The target is RNA polymerase subunit sigma-70 from Bacteroidota.

Target sequence: MNKAKEQEKEFLAFLENYKKLITKVSGIYCHVPEERKDLIQEIIIQLWKSFPKYDHKYPLSTWTYRIAINVSISFLRKNTTQKRAKEGYRAETQWMEFDPPPRDERLDMLYRFIDLLKPIDKAIIMLYLEEHSNKEIAEIMGLSVSNVSTRKLRIKDTLKHHFEINKKG

Starting minibinder sequence: MESESRKRERKRLKEAPLFADYVLDLIDDAVEEDYANGNEHGLSKEWIIKLLEFVEPDNSSDSKEDDREFIRDLRAQ

Structure prediction before any mutation:
């Protein structure tokens, strides 16, 4: 058994164990099927290239998150720049101009709120929802624990304000 | 017969030719499964419920009951 085939076998086993992590990260950043497939491919390529260099400094899950999120943020920035050049800019204040739907459409409002978050904040809220601690999130994102805590509070306050306005309407 | 999109994906996987078909199929299956399940936004209903619980604003019985009913309906789907 040569070394190249053994490495491929190990990587495929890793991929089976982490495919849900990879697809979850991609889904936060890309909703159009073809773009999401491109993003997943880029994540897997970077994981493959980096897999022989995994040095066990972090748990394998932390290492996988770091690569998947960094690739996704870079991918999102490239696509946003191209869309802005072609279609013009859409402001973060889109929620303020949008008449909120009836109460039974609250899910759509939540999805739109998440879509409007900065790429770093999308990762932070995703990692929180996966039940990672602030310390784990900070390690994954390369941020301080206080920065993670501050960003989580800001996200919470913004979302809370959004729901308070809609409840009155 | 191979589409243009598939050809581009295979070209990008140039360093992994022995499992390229498996990886491409895994990508297609994962995306199609999420869309079939309504998870195209990357947020499951379980995540939405956790997000609502994260931002629960007050102890008002009327406001809290509306949020609990909404969460209950999500879980029943």
């Amino acid at each position: 058994m040569n070394k190249a085939k053994e490495q491929e076998k190990e990587f495929l086993a890793f991929l089976e164990n982490y495919k849900k992590l990879i697809t979850k990260v991609s889904g936060i950043y890309c909703h159009v099927p073809e773009e999401r497939k491109d993003l997943i491919q880029e994540i897997i390529i970077q994981l493959w290239k980096s897999f022989p260099k995994y040095d066990h400094k972090y748990p394998l899950s932390t290492w996988t998150y770091r690569i998947a999120i960094n690739v996704s943020i870079s991918f999102l920035r490239k696509n946003t720049t191209q869309k802005r050049a072609k279609e013009g800019y859409r402001a973060e204040t889109q929620w303020m101009e949008f008449d909120p739907p009836p109460r039974d459409e609250r899910l759509d409002m939540l999805y739109r709120f998440i879509d409007l978050l900065k790429p770093i904040d999308k990762a932070i809220i995703m990692l929180y929802l996966e039940e990672h601690s602030n310390k784990e999130i900070a390690e994954i994102m390369g941020l301080s624990v206080s920065n993670v805590s501050t960003r989580k509070l800001r996200i919470k306050d913004t979302l809370k304000h959004h729901f308070e306005i809609n409840k009155k309407g | 017969m191979e589409s243009e999109s598939r050809k581009r994906e295979r070209k990008r996987l140039k360093e992994a030719p022995l499992f390229a078909d498996y990886v491409l199929d895994l990508i297609d299956d994962a995306v199609e499964e999420d869309y079939a399940n309504g998870n195209e936004h990357g947020l499951s209903k379980e995540w939405i419920i956790k997000l609502l619980e994260f931002v629960e604003p007050d102890n008002s019985s009327d406001s809290k009951e509306d949020d609990r009913e909404f969460i209950r309906d999500l879980r029943a789907q």

All structures are computed models of the target with the binder, and all outcomes are predicted from them rather than measured.

The first step is F19P, and the modelled interface improves greatly. In the binder loop between helices 1 and 2, F19 lies against target E8, F11, L12 and W48, while proline reaches only E8 and L12. Its neighbours gain, however: binder A16 and P17 form backbone hydrogen bonds to target W48, and binder R12 meets target I45. The smaller, more rigid residue probably lets this stretch settle closer to the target. This variant becomes the working design.

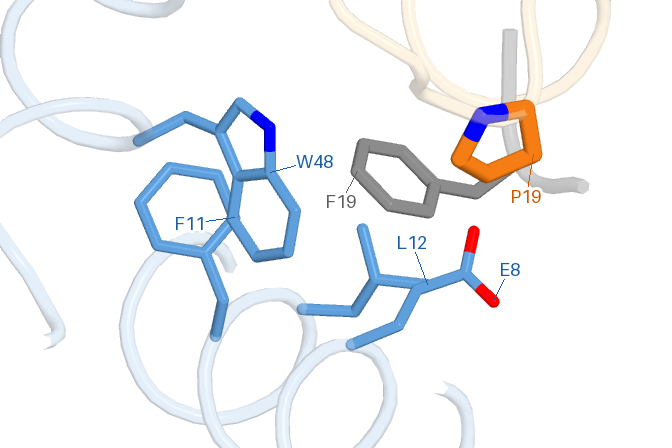
F19P beside target E8, F11, L12 and W48, with the old side chain gray, the new one orange and target residues blue. In every panel, a dashed line is a polar contact in that particular model; the description keeps to bonds found in a majority of the models.

L18S+D28E scores far below the working design. Before the edits, binder loop residue L18 rests on target F11 and W48, and D28 in binder helix 2 forms a salt bridge with target K37. The variant cannot be placed reliably, so its contacts are unknown. Losing a hydrophobic side chain beside aromatic rings is a plausible cause, though the longer acid may contribute. Neither edit is kept.

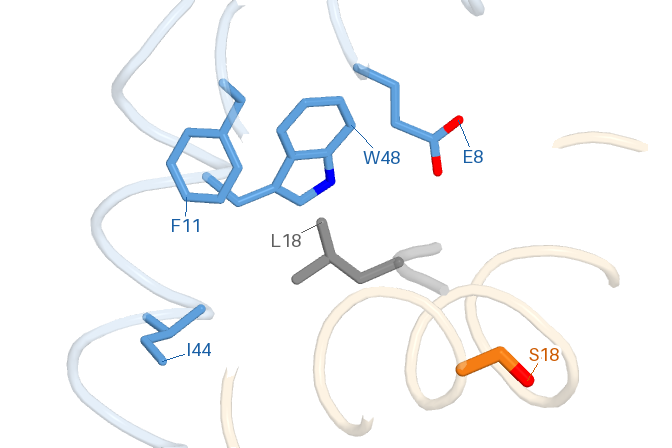
L18S, laid onto the earlier design's pose, with target E8, F11, I44 and W48.

With L18Q+D66L, predicted affinity is far lower, and the pair is dropped. Again the model finds no dependable binding position. D66, in binder helix 4, only grazes target R106 beforehand, whereas L18Q puts a polar amide where leucine covered target F11 and W48. The similar results with serine and glutamine suggest that binder position 18 needs to be hydrophobic, although neither is tested alone.

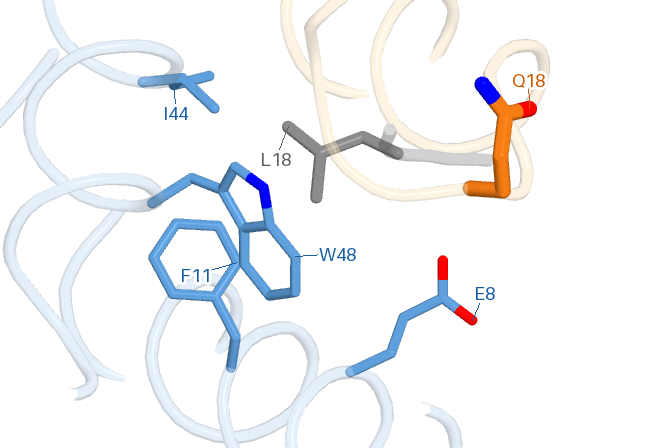
L18Q with target E8, F11, I44 and W48.

H41A is predicted to be harmless, with no gain either. In the binder loop between helices 2 and 3, alanine keeps the histidine's contact with target Y111 and also touches target H31. Elsewhere, a backbone hydrogen bond between binder S63 and target K167 disappears. The histidine ring appears dispensable, but the working design stays as it is.

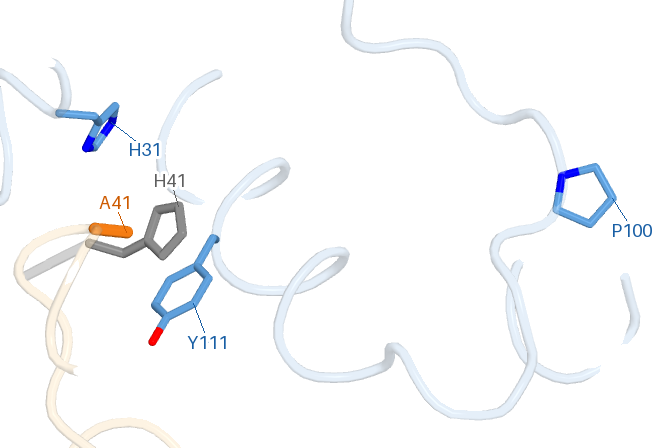
H41A near target H31, P100 and Y111.

E9D+H41Q scores about level with the working design. In binder helix 1, aspartate behaves like the glutamate it replaces: it contacts target Q41, keeps a backbone hydrogen bond with it, and still holds a negative charge near target D38. The binder's new glutamine touches target H31 and Y111, much as alanine did, while binder L43 loses contact with target I114. The chemistry changes little, and neither edit is carried forward.

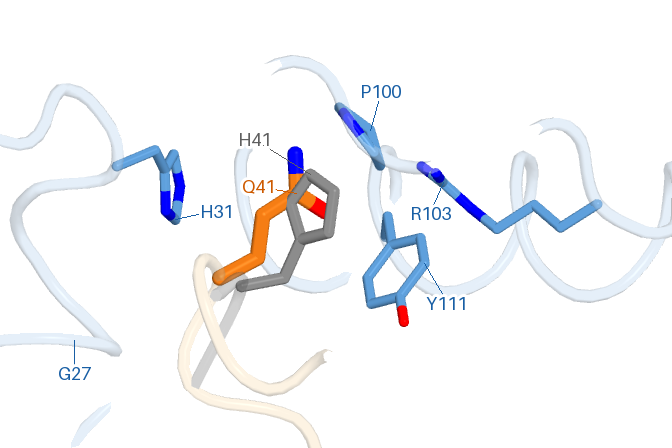
H41Q among target G27, H31, P100, R103 and Y111.

Under R12L+E40Y, the modelled interface deteriorates sharply. R12 in binder helix 1 forms a salt bridge with target E42 and leans on target I45, but leucine only brushes target Q41 and I45. The backbone hydrogen bonds from binder A16 and P17 to target W48 also vanish. Binder loop position 40 trades marginal contact with target H31 and R36 for packing against F98 and D99, and binder H41 reaches target H31. A loosened hold around the end of helix 1 may outweigh these additions, though the edits are not separated. Both are discarded.

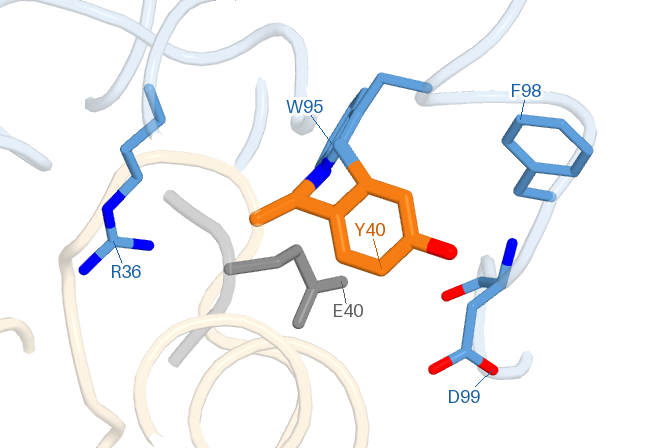
E40Y with target R36, W95, F98 and D99.

The predicted effect of P17G+E40D is positive, and both loop edits enter the working design. Glycine gives up the proline's backbone hydrogen bond to target W48 and only skims target E8 and W48. Binder D40, like the glutamate before it, hardly engages the target. Binder L18 gains contact with target I45, while binder I48 loses target L110. A more flexible loop might help L18 seat itself, but the contacts do not clearly explain the gain.

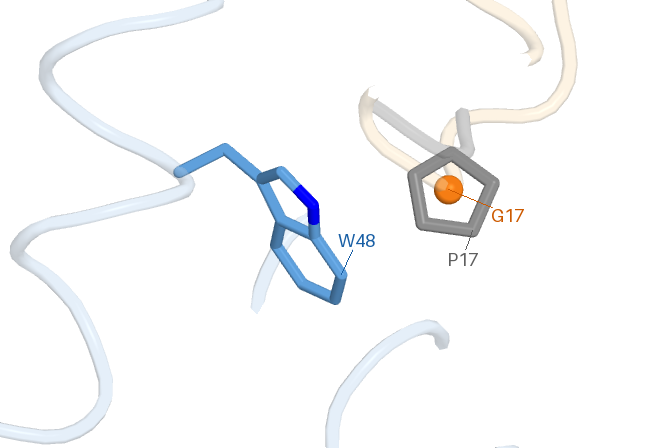
P17G next to target W48.

For E9R+W47D, predicted affinity is higher. Arginine replaces the binder's acid near target D38 and forms salt bridges with target E34 and D38, lying along Q41 and the similarly charged K37. In binder helix 3, W47 spreads over target K24, I28, M126, L129 and E130 and hydrogen bonds to E130. Aspartate keeps the L129 contact and pairs with K24, though it sits near the negative E130. Binder G42 also gains a backbone hydrogen bond to target K24, and binder Y22 and L43 pack against target E16 and I28, respectively. Better charge matching at either site could account for the result. Both edits are carried forward.

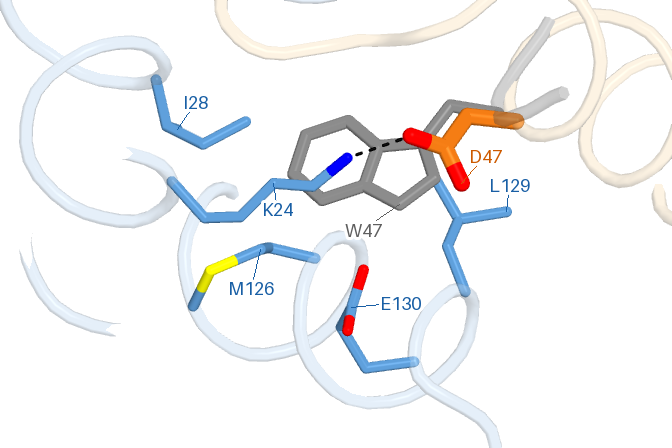
W47D with target K24, I28, M126, L129 and E130.

G38W+D47K is predicted to be harmful. In the binder loop, G38 makes only faint contact with target Y111, and tryptophan reaches target R103. Lysine at binder position 47 stays against target L129 and hydrogen bonds to its backbone, but the salt bridge to target K24 is gone, as is binder G42's bond to that residue. New contacts from binder S5 to target E34 and from binder L51 to target L129 do not compensate. This suggests that an acid facing K24 is useful, although replacing a loop glycine could carry its own cost. The working design keeps G38 and D47.

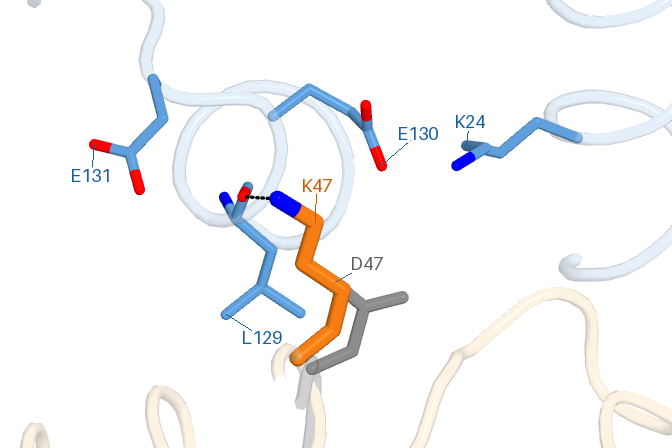
D47K beside target K24, L129, E130 and E131.

V55I+K64N leaves predicted affinity essentially unchanged. In binder helix 3, isoleucine sits against target L159 and K160 just as valine does. In helix 4, asparagine loses the lysine's salt bridge to target E164 and only just reaches target K167. The extra methyl group seems tolerated and the bridge nonessential, unless their effects cancel. Neither edit is adopted.

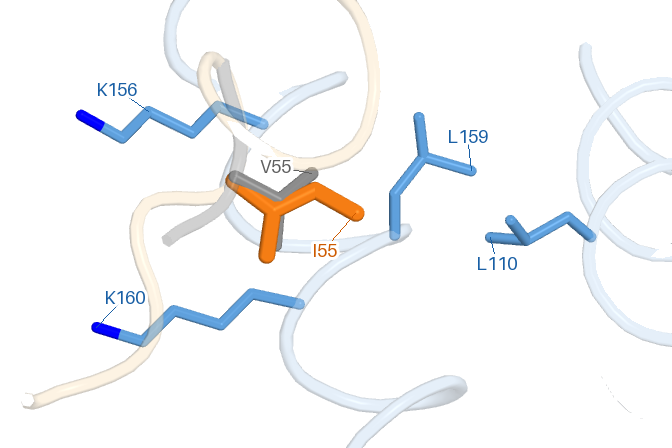
V55I with target L110, K156, L159 and K160.

The predicted effect of I48K+D67V is neutral. Lysine in binder helix 3 covers target L107, L110 and Y111 as isoleucine does, presumably through its long hydrocarbon stem, and adds a hydrogen bond to Y111. Valine in helix 4 exchanges salt bridges with target R106 and K167 for contact with target F163. Other contacts shift both ways: binder F54 gains a backbone hydrogen bond to target K156, for example, while binder E32 loses its bridge to target K37. The pair is set aside.

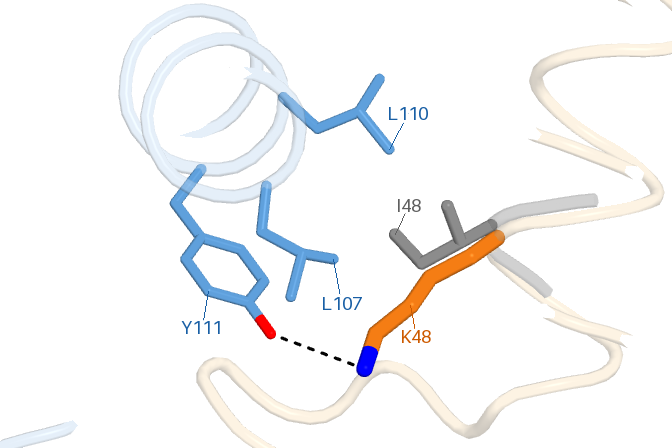
I48K against target L107, L110 and Y111.

With A16Q+D67V, the modelled interface neither improves nor deteriorates appreciably. At the end of binder helix 1, glutamine preserves alanine's contact with target I45 and the backbone hydrogen bond to target W48. Valine again swaps the bridges to target R106 and K167 for F163. Among other shifts, binder H41 gains a hydrogen bond to target D115 and binder I48 parts from target Y111. A second neutral result with D67V suggests that those bridges are replaceable. The working design is unchanged.

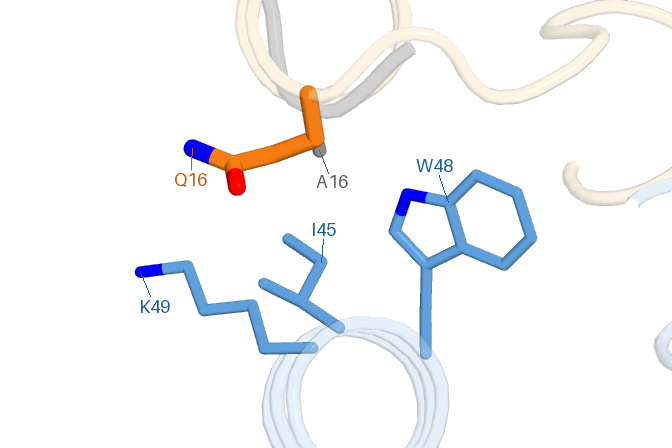
A16Q near target I45, W48 and K49.

R9N+L24Y scores below the working design and is not kept. Asparagine hydrogen bonds to target D38 and has a backbone bond with target Q41, but lacks arginine's salt bridges to target E34 and D38. Position 24 in binder helix 2 scarcely meets target Q41 as either leucine or tyrosine. Binder R6 now lies near the like charge of target K37, and binder Y22 and I48 lose packing against target E16 and L110. Losing the positive charge at binder position 9 is the likelier cause, though tyrosine cannot be excluded.

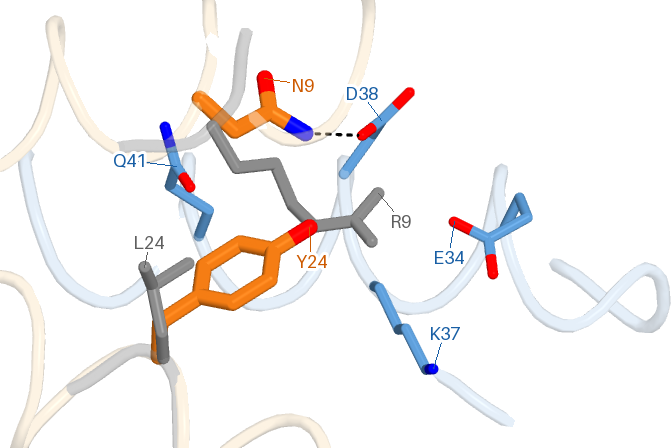
R9N+L24Y with target E34, K37, D38 and Q41.

F54W makes little difference to predicted affinity. Both rings, projecting from binder helix 3, lie against target I125, Y128, K152 and K156. The site apparently accepts a larger aromatic side chain without rewarding it, so the binder retains F54.

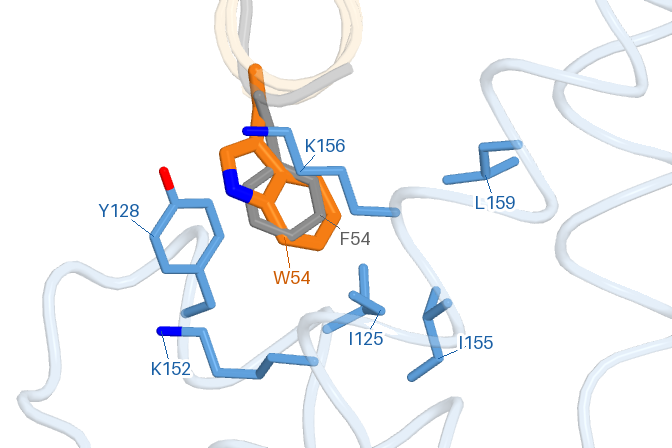
F54W among target I125, Y128, K152, I155, K156 and L159.

H41Y scores on a par with the working design. Tyrosine keeps the binder loop's contacts with target H31 and Y111 and extends to target R103. Together with the alanine and glutamine variants, this points to a permissive position. The edit is not taken up.

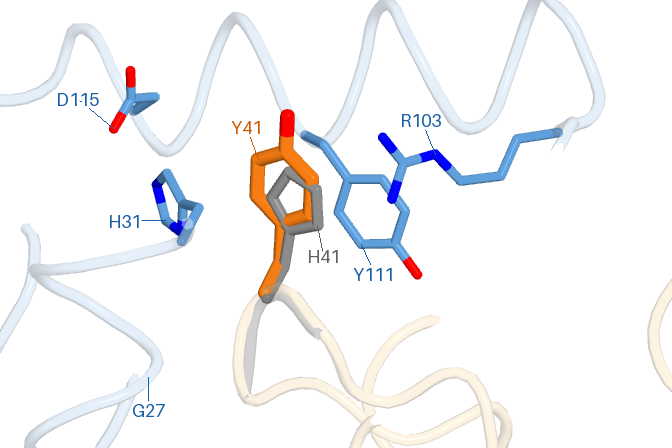
H41Y with target G27, H31, R103, Y111 and D115.

The best design overall carries E9R+P17G+F19P+E40D+W47D. It scores far above the start, and its interface is modelled with confidence.

Final sequence: MESESRKRRRKRLKEAGLPADYVLDLIDDAVEEDYANGNDHGLSKEDIIKLLEFVEPDNSSDSKEDDREFIRDLRAQ

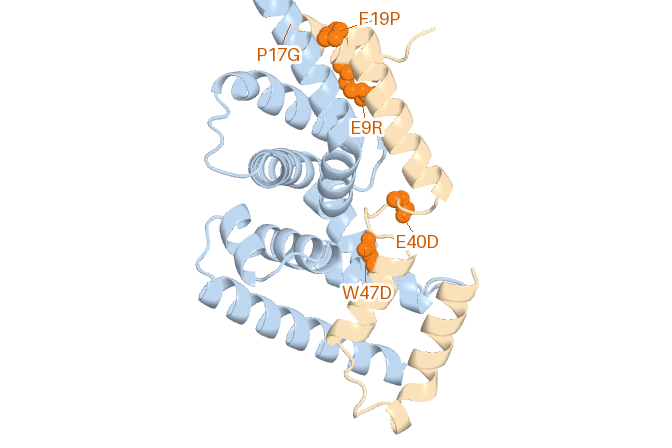
The whole final complex, with the target pale blue, the binder pale orange and side chains that differ from the start as orange spheres.

The predictions favor a binder that fits closely around target F11, I45 and W48, with proline rather than phenylalanine at binder position 19 and a hydrophobic residue at 18. They also favor complementary charges: binder R9 facing target E34 and D38, binder R12 facing target E42, and binder D47 facing target K24. Of these preferences, only the proline rests on an isolated edit. Binder G17 and D40 are favored as a pair, for reasons that remain unclear.

The modelled interface also relies on hydrophobic faces that these steps leave largely untested. Binder Y22, V23, L26, I27 and V31 cover a surface that includes target L12, L15, P33, I40 and I44. Binder I48, L51, L52, F54 and V55 meet target L107, L110, I114, I125, L159 and F163. Binder positions 16, 41, 48, 54, 55, 64 and 67 accept the substitutions tried with no predicted benefit. The changes to avoid, on these predictions, are a polar residue at binder position 18, removal of the arginine at 9 or 12, and a positive charge at 47 combined with a bulky residue at 38.